# Side-chain swaps in a minibinder against a Rhizobium DUF982 protein

The target is a DUF982 domain-containing protein from Rhizobium, and the sequence shown may be one domain of it.

Target sequence: MKWHTSAEFAPLMLVVSGSEKYKLVATLFQAAEMLTASWPIDDGEEYLIAIRACRNAIHGEIPAQDARAALIRAADEAGISVITVH

The starting design is a 75-residue minibinder: DSLMSEEQMRYIESRFAKIAANIPKGEILLESALATLQLKYFPAVQEKSEEEFKRKYKQLLKEIAELEKAVAAAN

Folding the sequences together gives this model.
Amino acid sequence: MKWHTSAEFAPLMLVVSGSEKYKLVATLFQAAEMLTASWPIDDGEEYLIAIRACRNAIHGEIPAQDARAALIRAADEAGISVITVH
Amino acid sequence: DSLMSEEQMRYIESRFAKIAANIPKGEILLESALATLQLKYFPAVQEKSEEEFKRKYKQLLKEIAELEKAVAAAN
């Protein structure tokens, strides 16, 4: 089965609370790395929805934009500031 | 080309499928742990550094085994 890990969506700039470092997230691969390696919580309701959304988007089951929307909600839950980039 | 062989990929995917089949209904944390490992699997498949691939693959196998134990305990 072909994976869509490089599928792009409109970029997000994520800033973890208490950090001056920014993370650019514009692909499903970058979203997956952020959620599994850099996320400050591991049991929030929106976090778990975003984990599944990202997996499903990589499999092509939902649009990458839907995983992006789930990531924004998970970031709000975790106290991560989100800046859309135009 | 991936550093992970087709045999290794089939092995891991088979273990994921078996875990999925054995998670009791409503065990949201176990379902989410499986999804998290499925997400970690993608970077391991795409890793081009032999040193990082070995580290990611070993860690993935360890976490899969831990999840299998947790799922068995839930049944």
């Amino acid at each position: 089965m072909k994976w869509h890990t490089s599928a792009e969506f409109a970029p997000l700039m994520l800033v973890v609370s208490g950090s001056e470092k920014y993370k650019l997230v514009a692909t499903l691969f970058q979203a997956a790395e952020m959620l599994t390696a850099s996320w400050p919580i591991d049991d929030g309701e929106e976090y778990l929805i975003a984990i599944r959304a990202c997996r499903n988007a990589i499999h092509g089951e939902i649009p990458a934009q839907d995983a992006r929307a789930a990531l924004i909600r998970a970031a709000d839950e975790a106290g991560i500031s989100v800046i859309t980039v135009h | 080309d991936s550093l992970m062989s087709e045999e290794q990929m089939r092995y891991i995917e088979s273990r994921f499928a078996k875990i999925a089949a054995n998670i009791p209904k409503g065990e949201i944390l176990l379902e989410s742990a499986l999804a998290t490992l499925q997400l970690k699997y993608f970077p391991a498949v795409q890793e081009k550094s032999e040193e990082e691939f070995k580290r990611k693959y070993k860690q993935l196998l360890k976490e899969i085994a831990e999840l299998e134990k947790a799922v068995a305990a839930a049944n």

The site on the target is mostly helical. One stretch supplies Phe29, Ala32, Glu33 and Thr36, and another supplies Leu48, Ile51, Arg52, Cys54, Arg55, Ile58 and His59. Trp3 and Thr5 join them from a loop. The binder faces this surface with its second helix.

All structures and outcomes here are computed by a model, and none has been measured. Each variant is made from, and compared with, the best design so far, called the parent.

## 1. S32R

Binder Ser32, on helix 2, rests against target Leu48. Swapping it for arginine gives a far poorer predicted binder. The arginine keeps the Leu48 contact, touches target Asp43 and hydrogen-bonds to the backbone of target Asp42, while binder Leu39 and Pro43 pick up target Leu35 and Glu33, respectively. These added contacts do not explain the loss, though confining a long, flexible side chain may be costly.

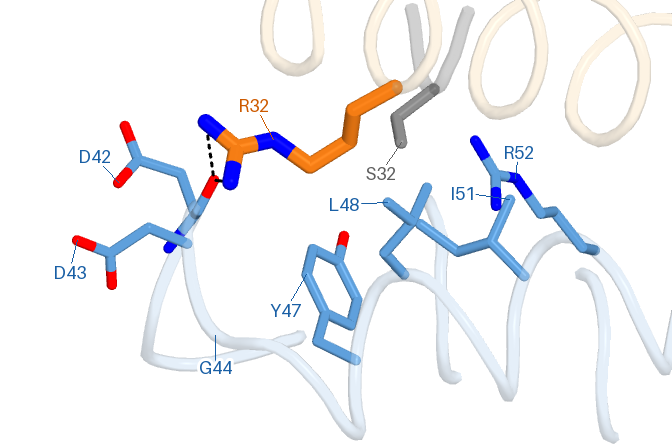
S32R near target Asp42, Asp43 and Leu48, with the old side chain in gray, the new one in orange and target residues in blue. Only one of the repeated predictions is pictured each time, with dashes for its possible hydrogen bonds; some don't hold up in repeat predictions, and the text doesn't count them.

## 2. Q38W and L39Y

Binder Gln38 lies along target Arg55 and hydrogen-bonds to it, while Leu39 sits among target Ala32, Thr36, Ile51, Cys54 and Arg55. With both made aromatic, the variant scores far below the parent. The model cannot place it reliably, so there are no new contacts to read. Crowding around position 39 is plausible, but either swap could be responsible.

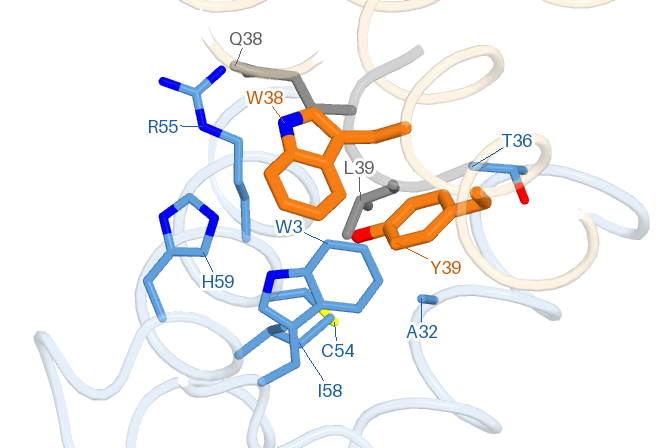
Q38W and L39Y with target Ala32, Thr36, Cys54 and Arg55.

## 3. S32T and F42E

Threonine replaces binder Ser32 beside target Leu48, and glutamate replaces Phe42, whose ring touches target Trp3, Thr5 and Ile58. The pair is expected to reduce affinity sharply, and no dependable complex emerges. A carboxylate probably suits the ring's largely nonpolar surroundings poorly, although the threonine may contribute too.

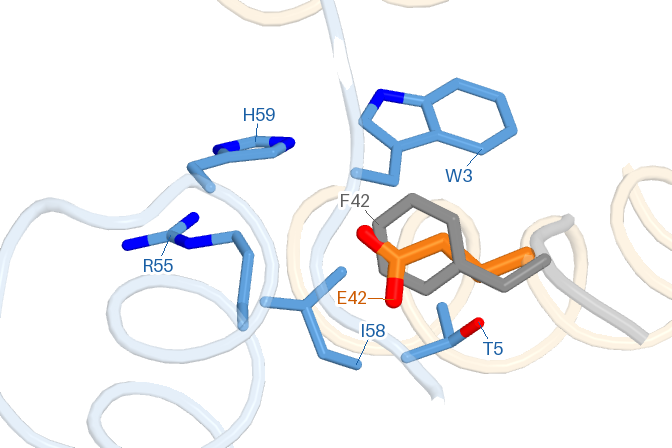
F42E, overlaid on the parent's pose, with target Trp3, Thr5 and Ile58.

## 4. L39G and Y41F

This variant removes the binder's Leu39 side chain from between the target helices and takes the hydroxyl off Tyr41, which leans on target Trp3. By the model it is far less likely to bind, and its position on the target is uncertain. Glycine would leave a hollow and could loosen the helix, making it the likelier culprit, but the swaps are not separated here.

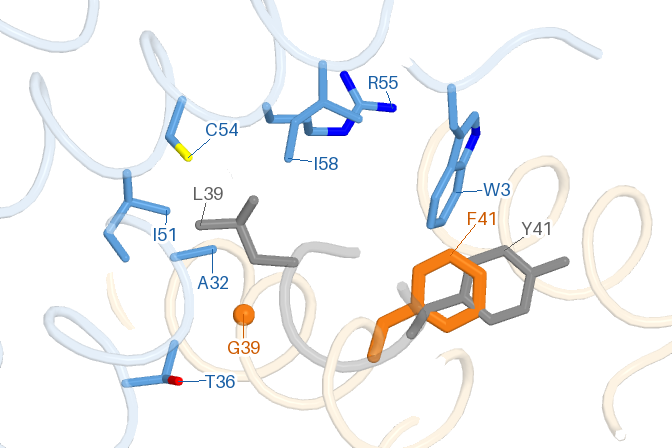
L39G and Y41F with target Trp3, Ala32, Ile51 and Cys54.

## 5. T36S and K40Q

The binder's Thr36 only grazes the target's Thr36 and Ile51, and binder Lys40 lies against that same target threonine. Changing them to serine and glutamine is predicted to impair binding severely, leaving no trustworthy pose. Such light contacts hardly account for the drop. The threonine's methyl group or the lysine's charge may matter more than the structure suggests.

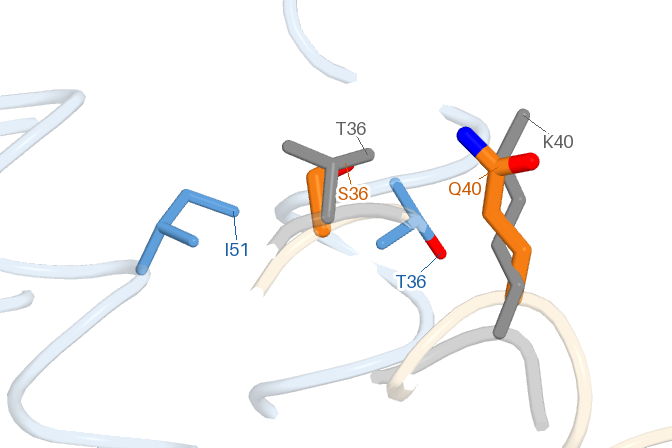
T36S and K40Q with target Thr36 and Ile51.

## 6. L39F

Here binder Leu39 alone changes, to phenylalanine, in the pocket lined by target Ala32, Thr36, Ile51, Cys54 and Arg55. The variant scores far below the parent, and the model finds no convincing way to dock it. Both residues are hydrophobic, so the likely problem is shape: a broad, rigid ring may not fit where a branched leucine does.

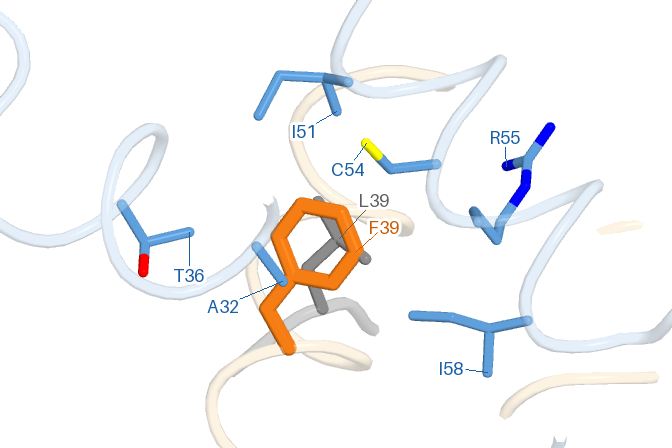
L39F among target Ala32, Thr36, Ile51, Cys54 and Arg55.

## 7. L39A

Alanine cuts the same binder leucine, which reaches both target helices, back to a methyl group. This is expected to reduce affinity greatly, and again the bound arrangement is unresolved. Alanine favors helices, so lost packing is a better explanation than a weakened backbone. Taken with L39F, it suggests a pocket that must be filled without being crowded.

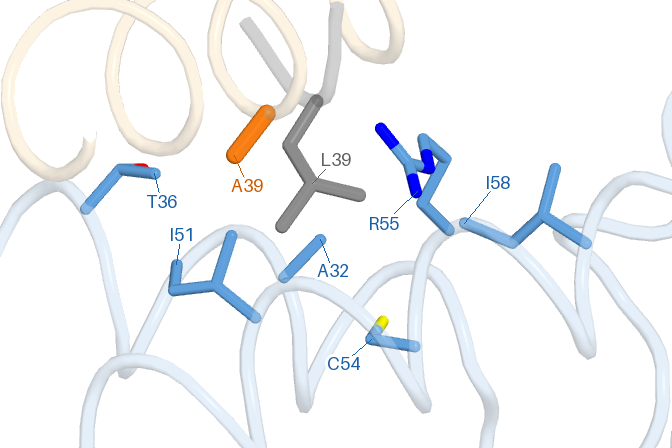
L39A with target Ala32, Thr36, Ile51 and Cys54.

## 8. F42Y

Binder Phe42 contacts target Trp3, Thr5 and Ile58, and tyrosine adds a hydroxyl at the tip of its ring. The result is a far better predicted binder. Tyr42 retains those contacts and adds a hydrogen bond to target His59. The gain probably comes from reaching a polar partner without sacrificing nonpolar packing. F42Y is carried forward in the new parent.

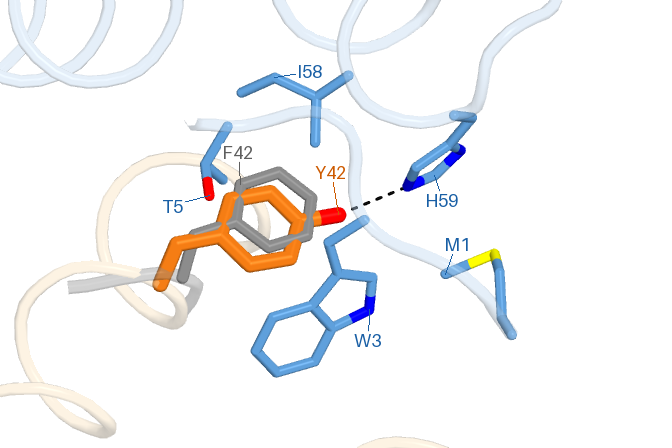
F42Y with target Trp3, Thr5, Ile58 and His59.

## 9. I28E and Y42W

Binder Ile28, which just brushes target Arg52, becomes glutamate, and Tyr42, the partner of target His59, becomes tryptophan. Together they score far below the parent. Glu28 still only skims Arg52. Trp42 keeps target Trp3 and Thr5 but loses Ile58 and the His59 hydrogen bond, and binder Val45 parts from Trp3. The contacts point toward an ill-fitting larger ring, without clearing Glu28.

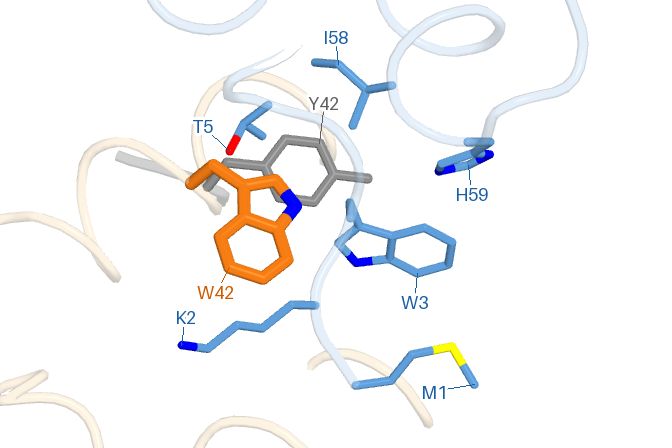
Y42W with target Trp3, Thr5, Ile58 and His59.

## 10. V45F and Q46T

In the current parent, binder Val45 touches target Trp3 and Gln46 touches target Phe29. Swapping in phenylalanine and threonine is predicted to impair binding. Each new residue keeps the same partner, so the contacts offer no clear reason. Extra bulk at 45 or threonine's weaker preference for helices at 46 could be involved.

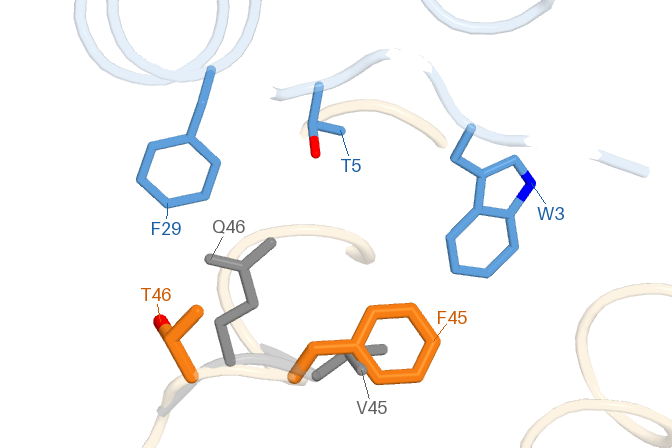
V45F and Q46T with target Trp3, Thr5 and Phe29.

## 11. E27D

Binder Glu27 sits in a loop and has no lasting contact with the target. Shortened to aspartate, it scores about level with the parent. Asp27 also stays clear of the target, although binder Ile28 now rests on target Arg52. Keeping the same charge away from the interface probably disturbs little. The swap is not retained.

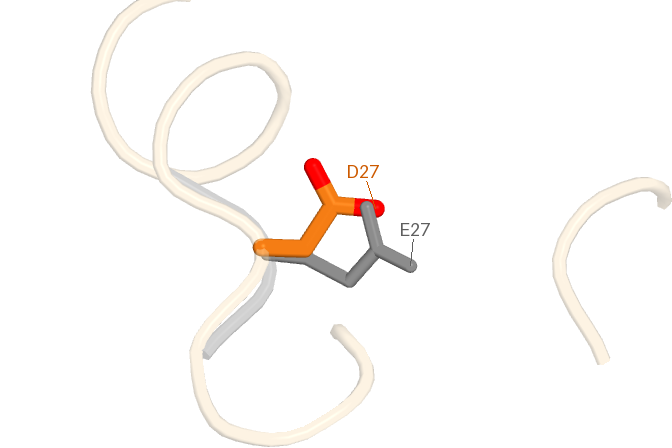
E27D on the binder, with no target residue near enough to draw.

## 12. S32T

The parent's Ser32 touches target Leu48 and hydrogen-bonds to target Arg52. Threonine, which keeps the hydroxyl and adds a methyl group, makes a poorer predicted binder. Both interactions survive and target Ile51 is contacted as well, so lost contacts are not the cause. Branching next to the backbone may be awkward at this point in the helix.

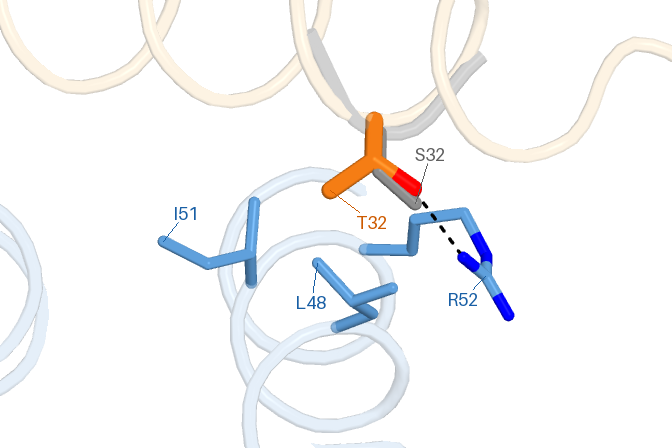
S32T with target Leu48, Ile51 and Arg52.

## 13. A35K

Binder Ala35 nestles against target Ile51, Arg52 and Arg55. With lysine there, the model rates the design far less likely to bind and settles on no reliable placement. A long, positive side chain probably lacks room in this spot and would also be repelled by the two arginines.

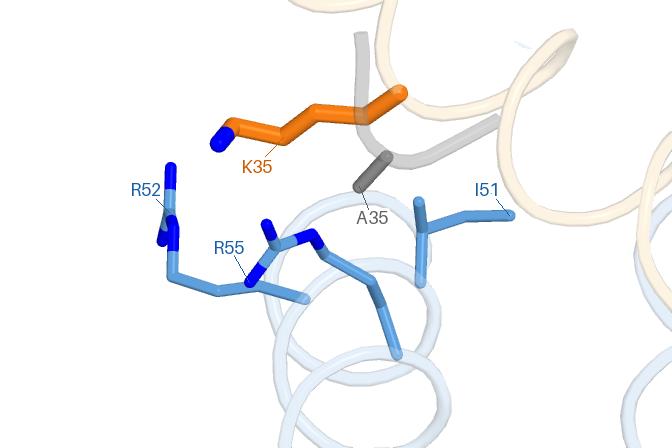
A35K with target Ile51, Arg52 and Arg55.

## 14. Y42K and V45A

Lysine replaces binder Tyr42, which meets target Trp3, Thr5, Ile58 and His59, and alanine replaces Val45, another neighbor of Trp3. The combination is expected to reduce affinity steeply, and the modelled complex is too uncertain to interpret. Both swaps remove nonpolar surface from around Trp3, so they may share the blame.

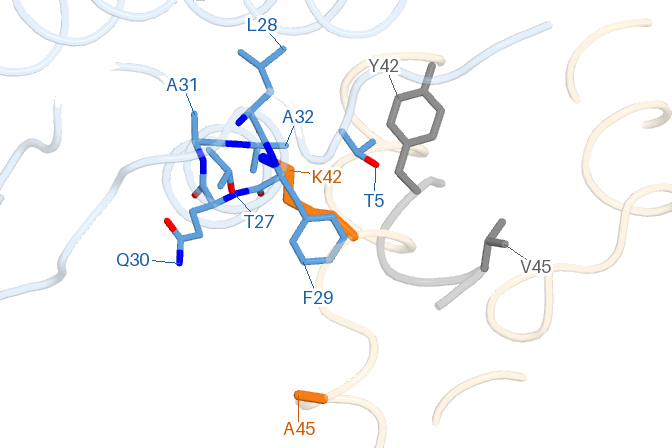
Y42K and V45A, overlaid on the parent's pose, with target Thr5, Phe29 and Ala32.

## 15. E31D and S32T

Binder Glu31, in only glancing contact with target Arg52 and Arg55, becomes aspartate. Ser32, beside target Leu48 and Arg52, again becomes threonine. Predicted binding is essentially unchanged. Asp31 forms a salt bridge with Arg55, while Thr32 contacts Leu48, Ile51 and Arg52 and keeps the hydrogen bond. Since S32T alone scores below this parent, the aspartate seems to offset its cost. The parent stays as it is.

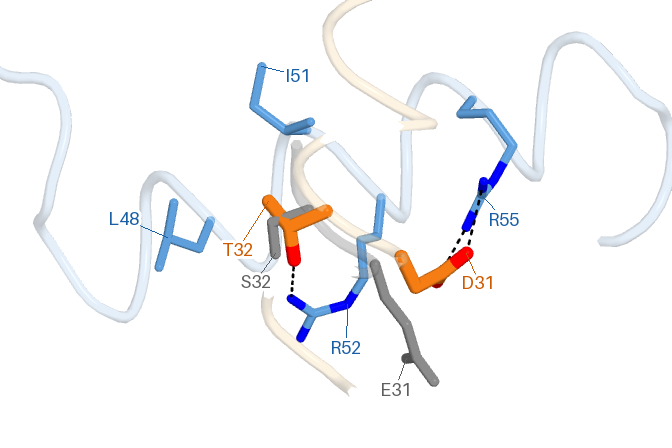
E31D and S32T with target Leu48, Ile51, Arg52 and Arg55.

## 16. E31D and P43L

The swap of binder Glu31, at the fringe of the target arginines, is now paired with leucine in place of Pro43, which touches target Phe29. This variant scores above the parent. Asp31 lies against Arg52 and forms a salt bridge with Arg55, and Leu43 spreads across target Phe29, Ala32 and Glu33. Binder Tyr42 trades packing on target Thr5 for packing on His59.

Leucine may help by covering more surface and by restoring the backbone NH that proline lacks, while the shorter acid may position its charge better. Neither swap is tested alone, and both are carried forward.

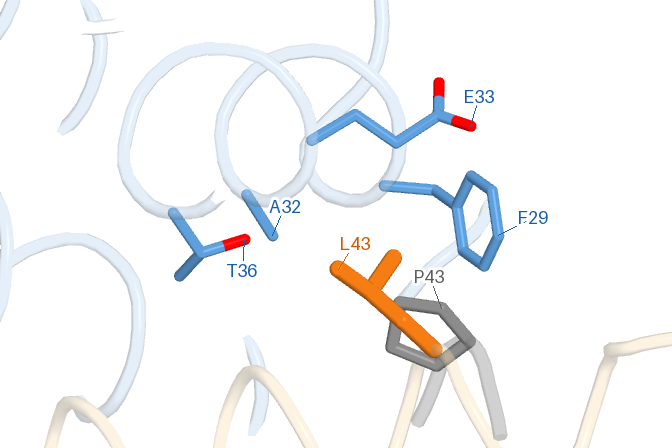
P43L with target Phe29, Ala32, Glu33 and Thr36.

## 17. Q38E and Y41F

Binder Gln38, hydrogen-bonded to target Arg55, becomes glutamate, and Tyr41, against target Trp3, becomes phenylalanine. The variant scores about the same as the parent. Glu38 makes a salt bridge with Arg55 and a hydrogen bond to target His59, and Phe41 stays on Trp3. Binder Tyr42 shifts its packing from His59 back to target Thr5. The cost of stripping water from a charge may cancel the new interactions. Neither swap is kept.

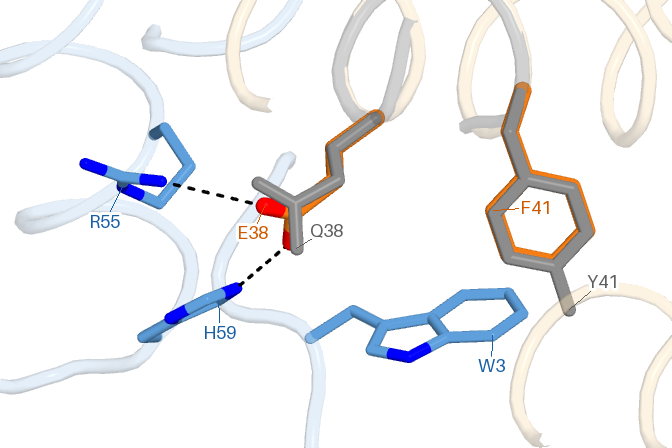
Q38E and Y41F with target Trp3, Arg55 and His59.

## 18. S32Y and T36I

Tyrosine replaces binder Ser32, the partner of target Leu48 and Arg52, and isoleucine replaces binder Thr36, which scarcely reaches target Thr36 and Ile51. The pair is predicted to impair binding. Tyr32 touches Leu48 and Arg52 without the hydrogen bond, and Ile36 takes up contact with Ile51 as binder Ala35 loses it. Binder Asp31 exchanges packing on Arg52 for a salt bridge. Added bulk from either swap may disturb the close seating of the helix.

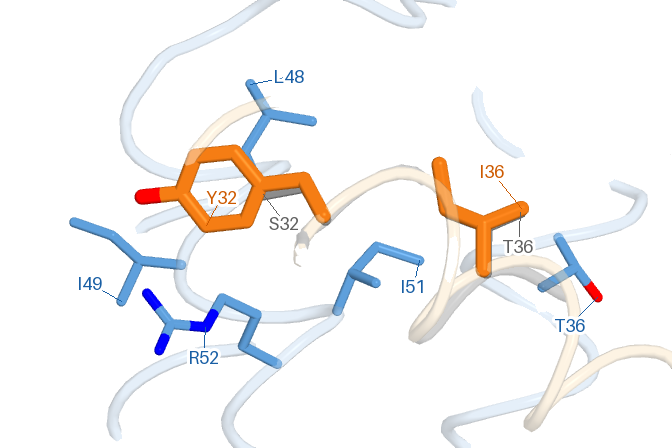
S32Y and T36I with target Thr36, Leu48, Ile51 and Arg52.

## The resulting design and what the target wants

The best design is variant 16, which carries E31D, F42Y and P43L. It scores far above the start, and its interface is predicted with confidence.

Final sequence: DSLMSEEQMRYIESRFAKIAANIPKGEILLDSALATLQLKYYLAVQEKSEEEFKRKYKQLLKEIAELEKAVAAAN

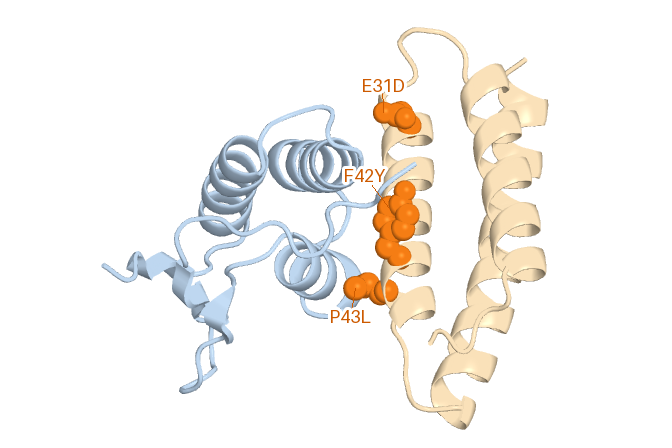
The final complex, with the target in pale blue, the binder in pale orange and side chains that differ from the start as orange spheres.

The predictions favor a helix anchored by binder positions 39 and 42. Position 39 calls for leucine between the target helices, as every variant with a larger or smaller residue there scores far lower. Position 42 prefers tyrosine, with its ring against target Trp3 and Ile58 and its hydroxyl at His59. Around these, the favored binder has an aromatic residue at 41 and valine at 45 against Trp3, and leucine at 43 over target Phe29.

Facing target Arg52 and Arg55, the model prefers aspartate at binder position 31, a small serine at 32, alanine at 35, and glutamine or glutamate at 38. The evidence for positions 31, 38, 41, 43 and 45 comes from paired swaps and is less certain.

The predictions argue against lysine at binder position 35, bulky or branched residues at 32, and probably a charge or a larger ring at 42. They also favor leaving binder Thr36 and Lys40 in place. On this surface, a close fit appears to matter more than simply adding contacts.